Student: The target is a YlxP-like protein from Bacillota: MYVGVQEVTGRVIGSSSLKDKRRVIQSGLTRIKNKFNLSVAEVGHQDDRQWTTLAMAGVGSDKSIVEKELRGALRLLEETDGLMILDTDVTFV

The starting nanobody is: AVQLQASGGGFVQPGGSLRLSCAASGFTVSDMNIGWFRQAPGKEREFVSVIAAWKGKTYYADSVKGRFTISRDNSKNTVYLQMNSLRAEDTATYYCAALDFFPGSGRSGYNYWGQGTQVTVSS

The two are predicted to dock like this:
């Protein structure tokens, strides 16, 4: 059994309000939830107008499948307009 | 091995232009975020610009927006920074760096750095 945890630090560029940032973040999280078997949430900088820390976790019997899902989620986040990924941290339990 | 080589720095008068190059080897330049960072003596390194992997979205620090343009030439595996309307405060050593989205376990960040190239804007 493999459990993969991924933390993503990013910045929402061009946001003029906390509401605007949260809209961008929620769009990314919803798309991840719809496409992948991952639990995902914003876990840091929730009250910051620009910064965000997102976390996600996946479970599977094959590490490479979990890695593929985590990588796919990163690509969706990077393809989100206005979101710049600055840092990622991947840990398998 | 992943390597980045920054070049194109020099001396320029205020209002002048320079184009920096970041030649990549050991990876395909469109598979990573490639960023430019700068550090003036006695100051912390600061973000300048990045071109994102795949679709190539571009981002700029507020201090350089409208003056600098980042671009990518996949046929040469190279990223460029066109710097226009240069000011004395742009004087710094410029570094290019890559963010690998899949570095194995642990924290990624910008883990691959080129040698710096000096930009000096002299009044």
């Amino acid at each position: 059994m493999y459990v993969g945890v991924q933390e993503v630090t990013g910045r929402v560029i061009g946001s003029s309000s906390l509401k605007d940032k949260r809209r961008v973040i929620q769009s990314g999280l919803t798309r991840i939830k719809n496409k992948f078997n991952l639990s995902v949430a914003e876990v840091g900088h929730q009250d910051d107008r620009q910064w965000t820390t997102l976390a996600m976790a996946g479970v599977g019997s094959d590490k490479s499948i979990v890695e593929k899902e985590l990588r796919g989620a990163l690509r969706l986040l990077e393809e989100t307009d206005g979101l710049m990924i600055l840092d990622t941290d991947v840990t398998f339990v | 091995a992943v390597q980045l080589q920054a070049s194109g720095g020099g001396f320029v008068q205020p209002g002048g232009s320079l184009r920096l190059s970041c030649a990549a080897s050991g990876f395909t330049v469109s598979d990573m975020n490639i960023g430019w960072f700068r550090q003036a003596p006695g100051k912390e390194r600061e973000f300048v610009s990045v071109i994102a992997a795949w679709k190539g979205k571009t981002y700029y620090a507020d201090s350089v927006k409208g003056r600098f343009t980042i671009s990518r030439d996949n046929s040469k595996n190279t990223v460029y920074l066109q710097m226009n309307s240069l000011r004395a405060e742009d004087t710094a050593t410029y570094y290019c760096a890559a963010l690998d989205f899949f570095p194995g376990s642990g924290r990624s960040g910008y883990n691959y750095w080129g040698q710096g190239t000096q930009v000096t804007v002299s009044s």

Tutor: All structures and binding effects here are computed predictions that would need experiments to confirm.

Student: Binder S108, in CDR3, has no contacts to assign, since the starting design has no reliable placement on the target. Does S108H reduce the binder's hold?

Tutor: No, the predicted hold becomes firmer. H108 makes a backbone-to-backbone hydrogen bond with target T88, in a strand. Histidine may favor a loop shape that pairs with that strand, though a backbone bond alone doesn't explain the side-chain preference. This variant becomes the template, the design that further mutations build on.

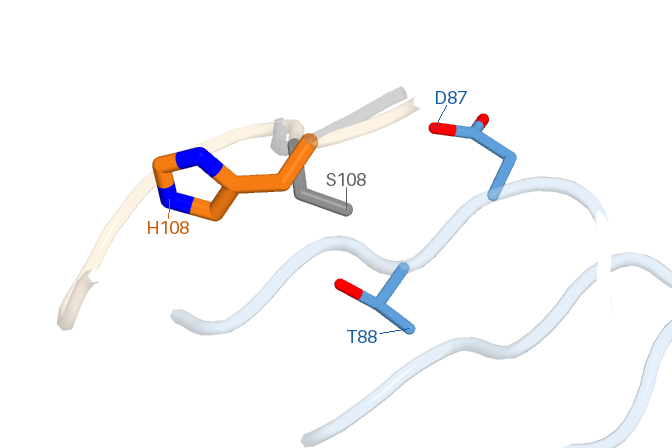
S108H beside target D87 and T88, with the old side chain gray, the new one orange and target residues blue. These views use one predicted model apiece and draw its polar contacts as dashes; only those that persist from model to model count as bonds in the text.

Student: In CDR2, binder K55 rests against target E79. Would K55S count as an affinity-maturing mutation?

Tutor: No, predicted affinity stays about flat. S55 still touches target E79 and hydrogen-bonds to target E78, as does the backbone of binder W54, while binder Y59 gains contact with target L83. However, binder N33 loses its bond to E78, so gains and losses may cancel. The template keeps K55.

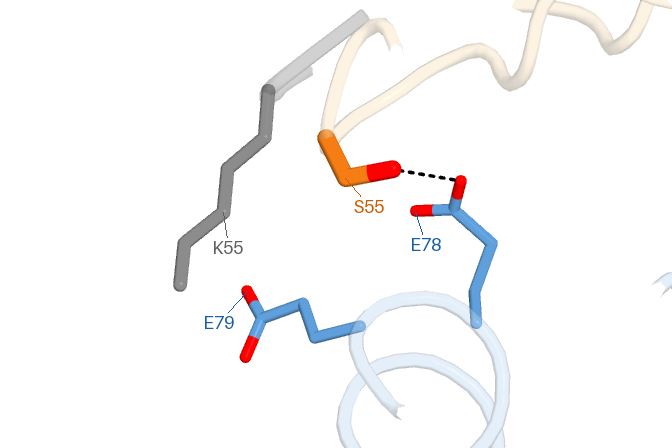
K55S beside target E78 and E79.

Student: Binder Y59, also in CDR2, lies against target I13, G82 and M84 and hydrogen-bonds to the backbone of L83. True or false: Y59D would cost some binding.

Tutor: True, the predicted loss is large, and the binder no longer docks convincingly. A short, charged aspartate probably cannot cover this mostly nonpolar patch or reach the backbone as tyrosine does.

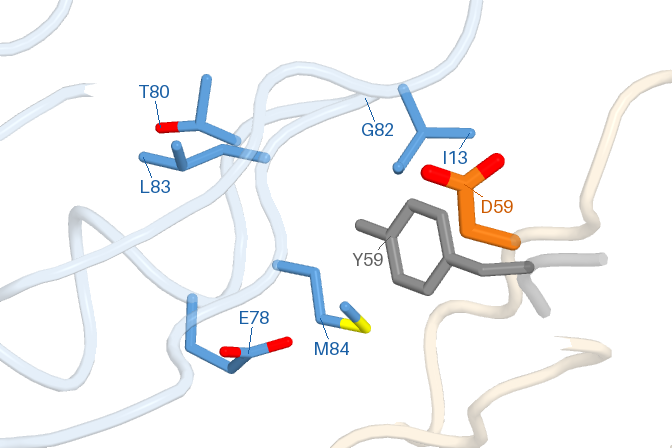
Y59D with target I13, G82, L83 and M84.

Student: Binder N33, in CDR1, hydrogen-bonds to E78 on a target helix. Does N33R loosen the hold?

Tutor: Yes, the modelled hold is reduced. That is despite R33 forming a salt bridge with target E78 and touching M84, and binder A53 gaining a backbone hydrogen bond to E78. These contacts don't explain the decline, although fitting in so large a side chain may carry a cost.

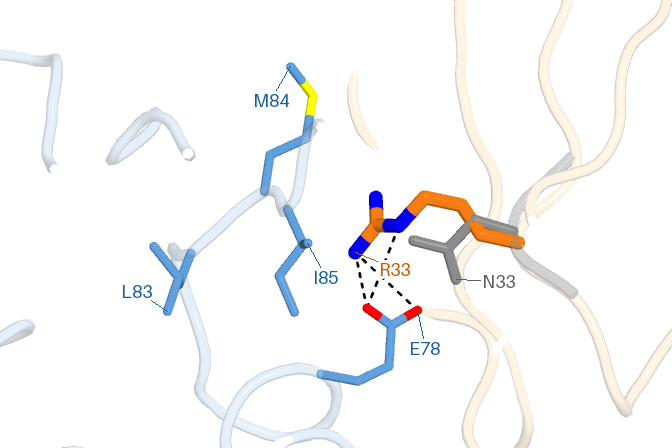
N33R among target E78, L83, M84 and I85.

Student: Would N33S, shortening that same partner of target E78, mature affinity?

Tutor: Yes, it is predicted to. Serine keeps the hydrogen bond, binder A53 adds a backbone bond to E78, and binder Y59 and Y110 gain contacts with target L83 and L86, respectively. The smaller residue may let the surrounding loops settle closer. The template now carries S108H+N33S.

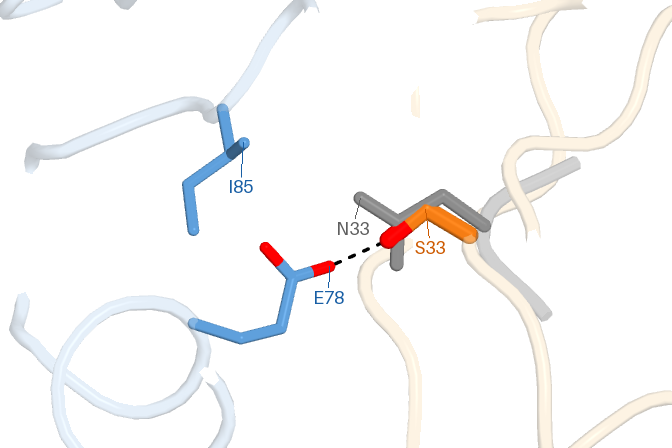
N33S beside target E78 and I85.

Student: Binder Y59 now touches target I13, G82, L83 and M84. True or false: Y59N would cost binding.

Tutor: True, a great deal in the prediction, and no dependable bound arrangement remains. Asparagine is neutral, so aspartate's charge is unlikely to be the whole problem at this position. Both mutations remove the ring's broad surface and reach.

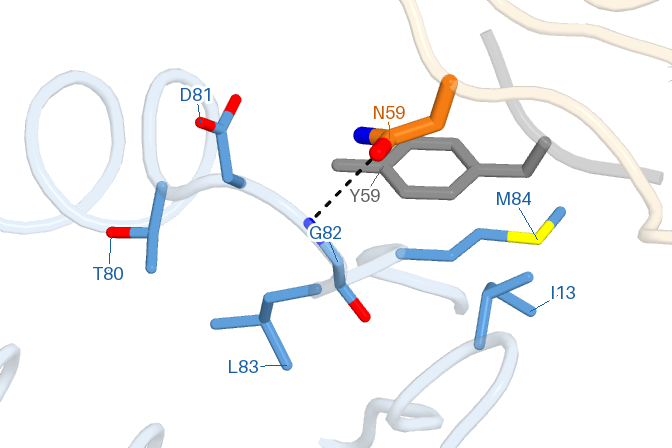
Y59N with target I13, G82, L83 and M84.

Student: Binder S33 hydrogen-bonds to target E78. Does S33K weaken the hold?

Tutor: Yes, the predicted hold is far weaker, and the binder's placement becomes uncertain. Lysine could complement the glutamate's charge, but as with arginine, its length seems to outweigh that attraction.

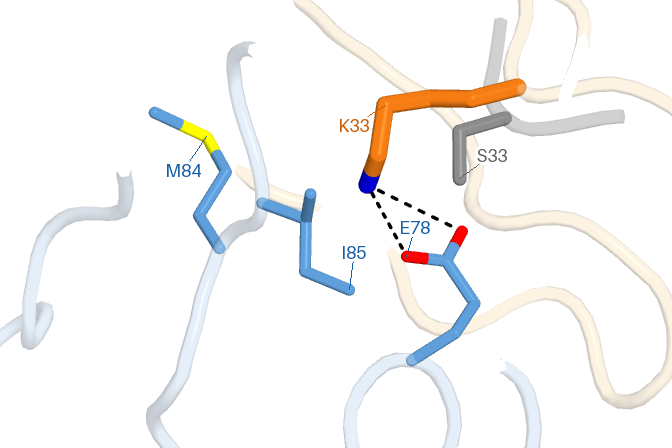
S33K near target E78, M84 and I85.

Student: Would S33L, trading that hydrogen-bonding serine for a nonpolar residue, be affinity-maturing?

Tutor: No, computed affinity erodes sharply, with no trustworthy docking to inspect. Leucine adds branched bulk and offers target E78 no side-chain hydrogen bond. Taken together, the variants suggest that binder position 33 suits something small and polar, and serine stays.

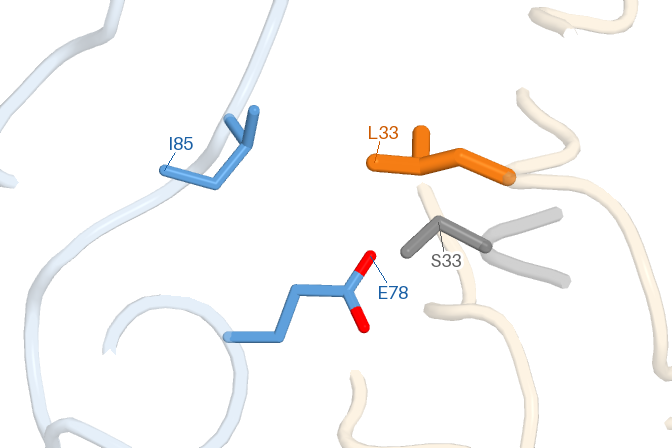
S33L near target E78 and I85.

Student: In CDR3, binder Y110 leans on target L86. True or false: Y110F would give up some binding.

Tutor: True, binding is predicted to fall. F110 only grazes target I85 and L86. The mutation removes just a hydroxyl, which may help position the ring, although it has no evident hydrogen bond to the target.

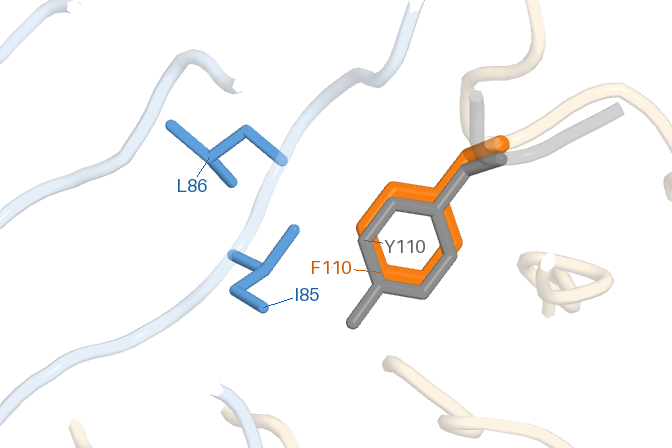
Y110F beside target I85 and L86.

Student: Binder P103, in CDR3, sits against R71 on the target helix. Does P103N reduce the hold?

Tutor: Yes, the expected hold is reduced. N103 hardly reaches target R71. Proline's ring probably supplies both a compact contact surface and a restraint on the loop, which the more flexible asparagine lacks.

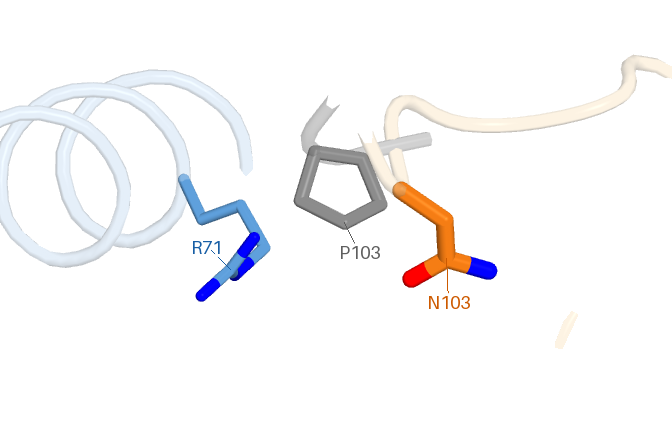
P103N beside target R71.

Student: Binder F101, also in CDR3, nestles against target L74, E78 and I85. Would F101S mature affinity?

Tutor: No, predicted affinity drops steeply, and the complex has no reliable arrangement. Phenylalanine spans the target's helix and neighboring strand. Serine would probably leave the nonpolar space between target L74 and I85 unfilled.

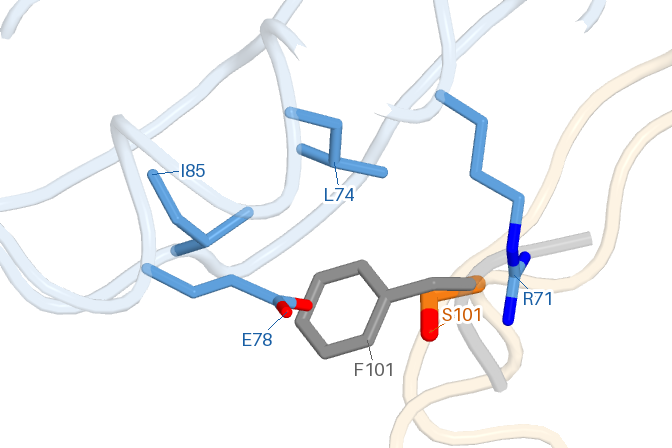
F101S among target R71, L74, E78 and I85.

Student: Binder G106, in CDR3, shares a backbone-to-backbone hydrogen bond with target V90. True or false: G106P would cost binding.

Tutor: True, the computed loss is large, and the binder finds no convincing position. Proline lacks a backbone NH and cannot adopt many of glycine's conformations. Either limitation could disrupt pairing with the target strand.

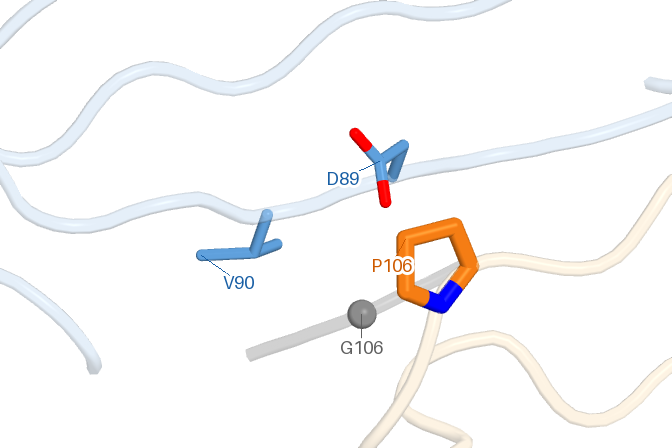
G106P beside target D89 and V90.

Student: Binder L99, early in CDR3, contacts target I85 and L86. Does L99V loosen the hold?

Tutor: Yes, the modelled hold is much reduced. V99 makes no consistent target contact. Binder F101 picks up target L86 and D87, but binder S33, A52 and A53 all lose interactions with target E78. Valine is nonpolar too, but its shorter reach seems to shift how the binder sits.

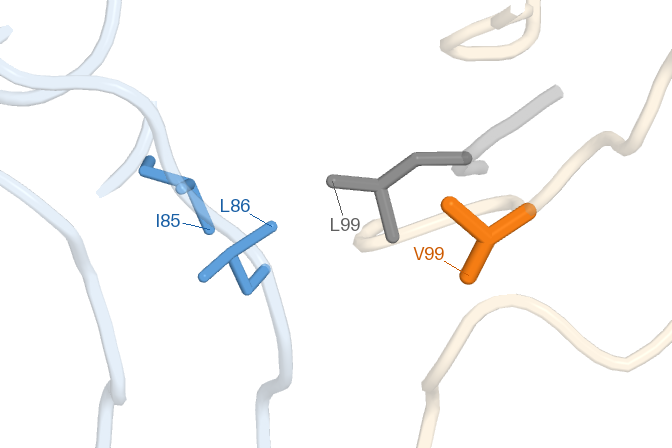
L99V beside target I85 and L86.

Student: Binder K55 still rests on target E79. Would K55S be affinity-maturing now that the template has S33?

Tutor: Yes, here it matures predicted affinity. S55 keeps the contact with target E79 and hydrogen-bonds to E78, including its backbone. Binder W54 gains contact with target L74 and a backbone bond to E78, and binder F102 gains a backbone bond to target R71, although binder S33 loses its bond to E78.

Only N33S separates this variant from the earlier K55S one, so the benefit appears to depend on position 33. Perhaps two small residues together allow a closer fit against the helix. The template becomes S108H+N33S+K55S.

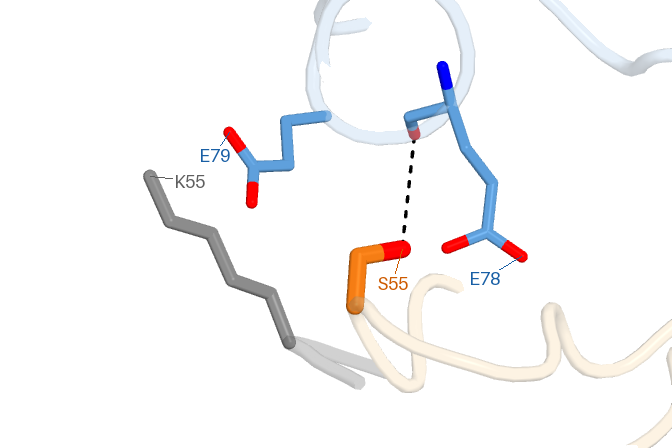
K55S with target E78 and E79.

Student: Binder S55 now bonds to target E78 and touches E79. True or false: S55Y would cost binding.

Tutor: True, predicted binding falls a long way. Y55 still touches target E79 but loses the E78 bonds. Binder W54 loses its L74 contact and E78 bond on the target, and binder G109 its backbone bond to target D87. The bulky ring probably keeps CDR2 from approaching the helix closely.

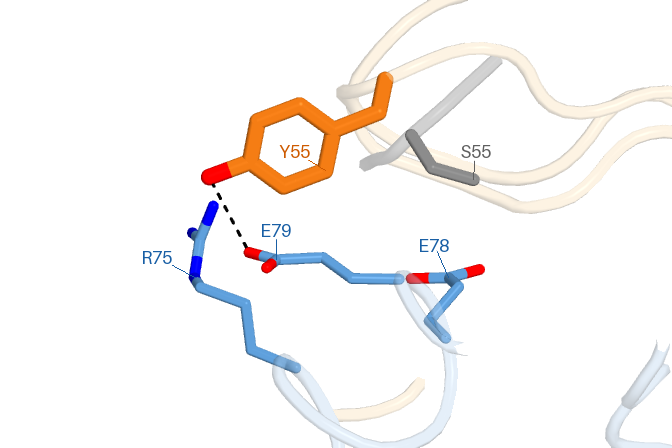
S55Y near target R75, E78 and E79.

Student: Binder Y59 still covers target I13, G82, L83 and M84. Does Y59R reduce the hold?

Tutor: Yes, the predicted hold is far weaker, with no credible docking. Arginine has length and hydrogen-bond donors, but a flexible, charged chain seems a poor substitute for a flat ring on this patch.

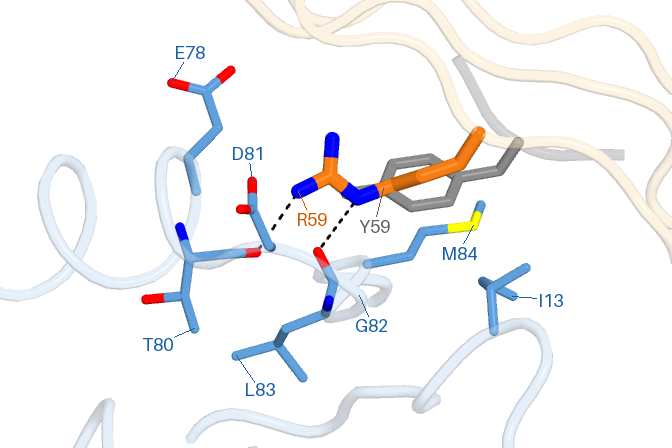
Y59R with target I13, D81, G82, L83 and M84.

Student: Binder S105, in CDR3, only brushes target V90 and F92. Would S105K mature affinity?

Tutor: No, it erodes computed affinity. The new lysine lies near target K63, and the two positive charges probably repel. Even a position with little direct contact has to suit the charges around it.

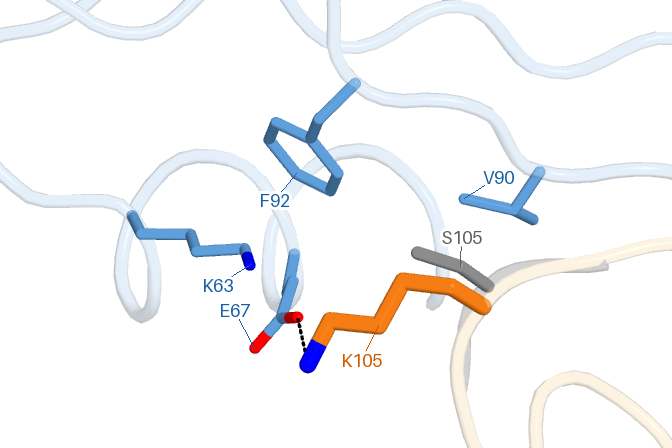
S105K among target K63, E67, V90 and F92.

Student: Binder Y59 combines ring packing with a hydrogen bond to the backbone of target L83. True or false: Y59H would cost binding.

Tutor: True, and the expected loss is large. H59 touches only target G82, and binder R107 loses its salt bridge with target D89. An aromatic ring alone seems insufficient, probably because histidine is smaller and more polar than tyrosine.

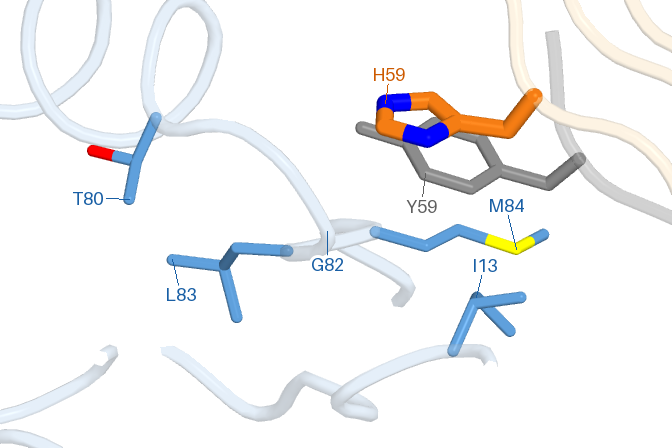
Y59H with target I13, G82, L83 and M84.

Student: Binder K57, in CDR2, lies against target E79 and D81 and forms a salt bridge with D81. Does K57V weaken the hold?

Tutor: Yes, the modelled hold is reduced. V57 scarcely meets target D81, and the backbone bonds from binder F102 to target R71 and binder G109 to target D87 disappear. This acidic patch likely favors lysine's charge and reach, so the template keeps K57.

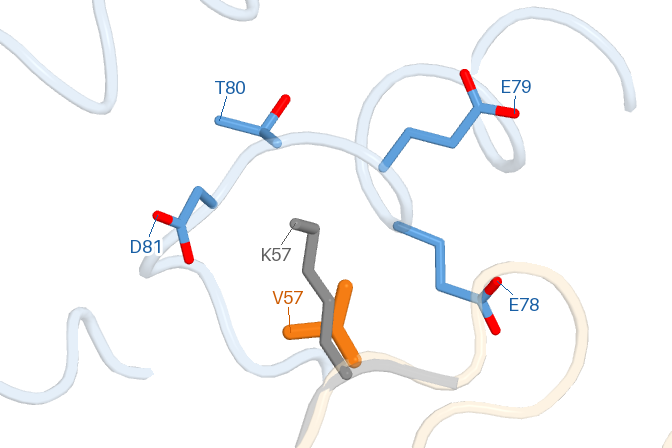
K57V beside target E78, E79, T80 and D81.

Student: Which design comes out best overall?

Tutor: The one carrying S108H+N33S+K55S. It is predicted to bind far better than the start, with moderate confidence in its modelled interface.

Its sequence is: AVQLQASGGGFVQPGGSLRLSCAASGFTVSDMSIGWFRQAPGKEREFVSVIAAWSGKTYYADSVKGRFTISRDNSKNTVYLQMNSLRAEDTATYYCAALDFFPGSGRHGYNYWGQGTQVTVSS

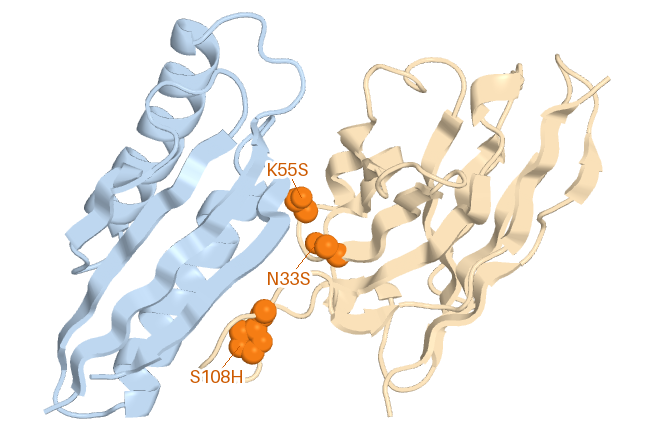
The whole final complex, with the target pale blue, the binder pale orange and side chains that differ from the start as orange spheres.

Student: What does this target want from a binder?

Tutor: The predictions favor a CDR3 that runs along the target strand, with binder G106, H108 and G109 making backbone hydrogen bonds to target V90, T88 and D87. Positive residues suit the acidic sites, where binder R107 meets target E7, D87 and D89, and binder K57 meets target D81.

They also favor large side chains on the nonpolar surfaces: binder Y59 over target I13 and G82 to M84, binder F101 between target L74 and I85, and binder L99 and Y110 on target L86. Along the target helix, binder W54 and F102 supply aromatic contacts and proline is preferred at binder position 103. Near target E78, small polar residues fare best, with serine at both binder positions 33 and 55.

The predictions disfavor adding bulk at those two serines, shrinking binder L99 or F101, and replacing either interface tyrosine, even with the other rings considered here. They also argue against proline at binder position 106, removing the charge at 57, and placing a positive residue at 105, beside target K63.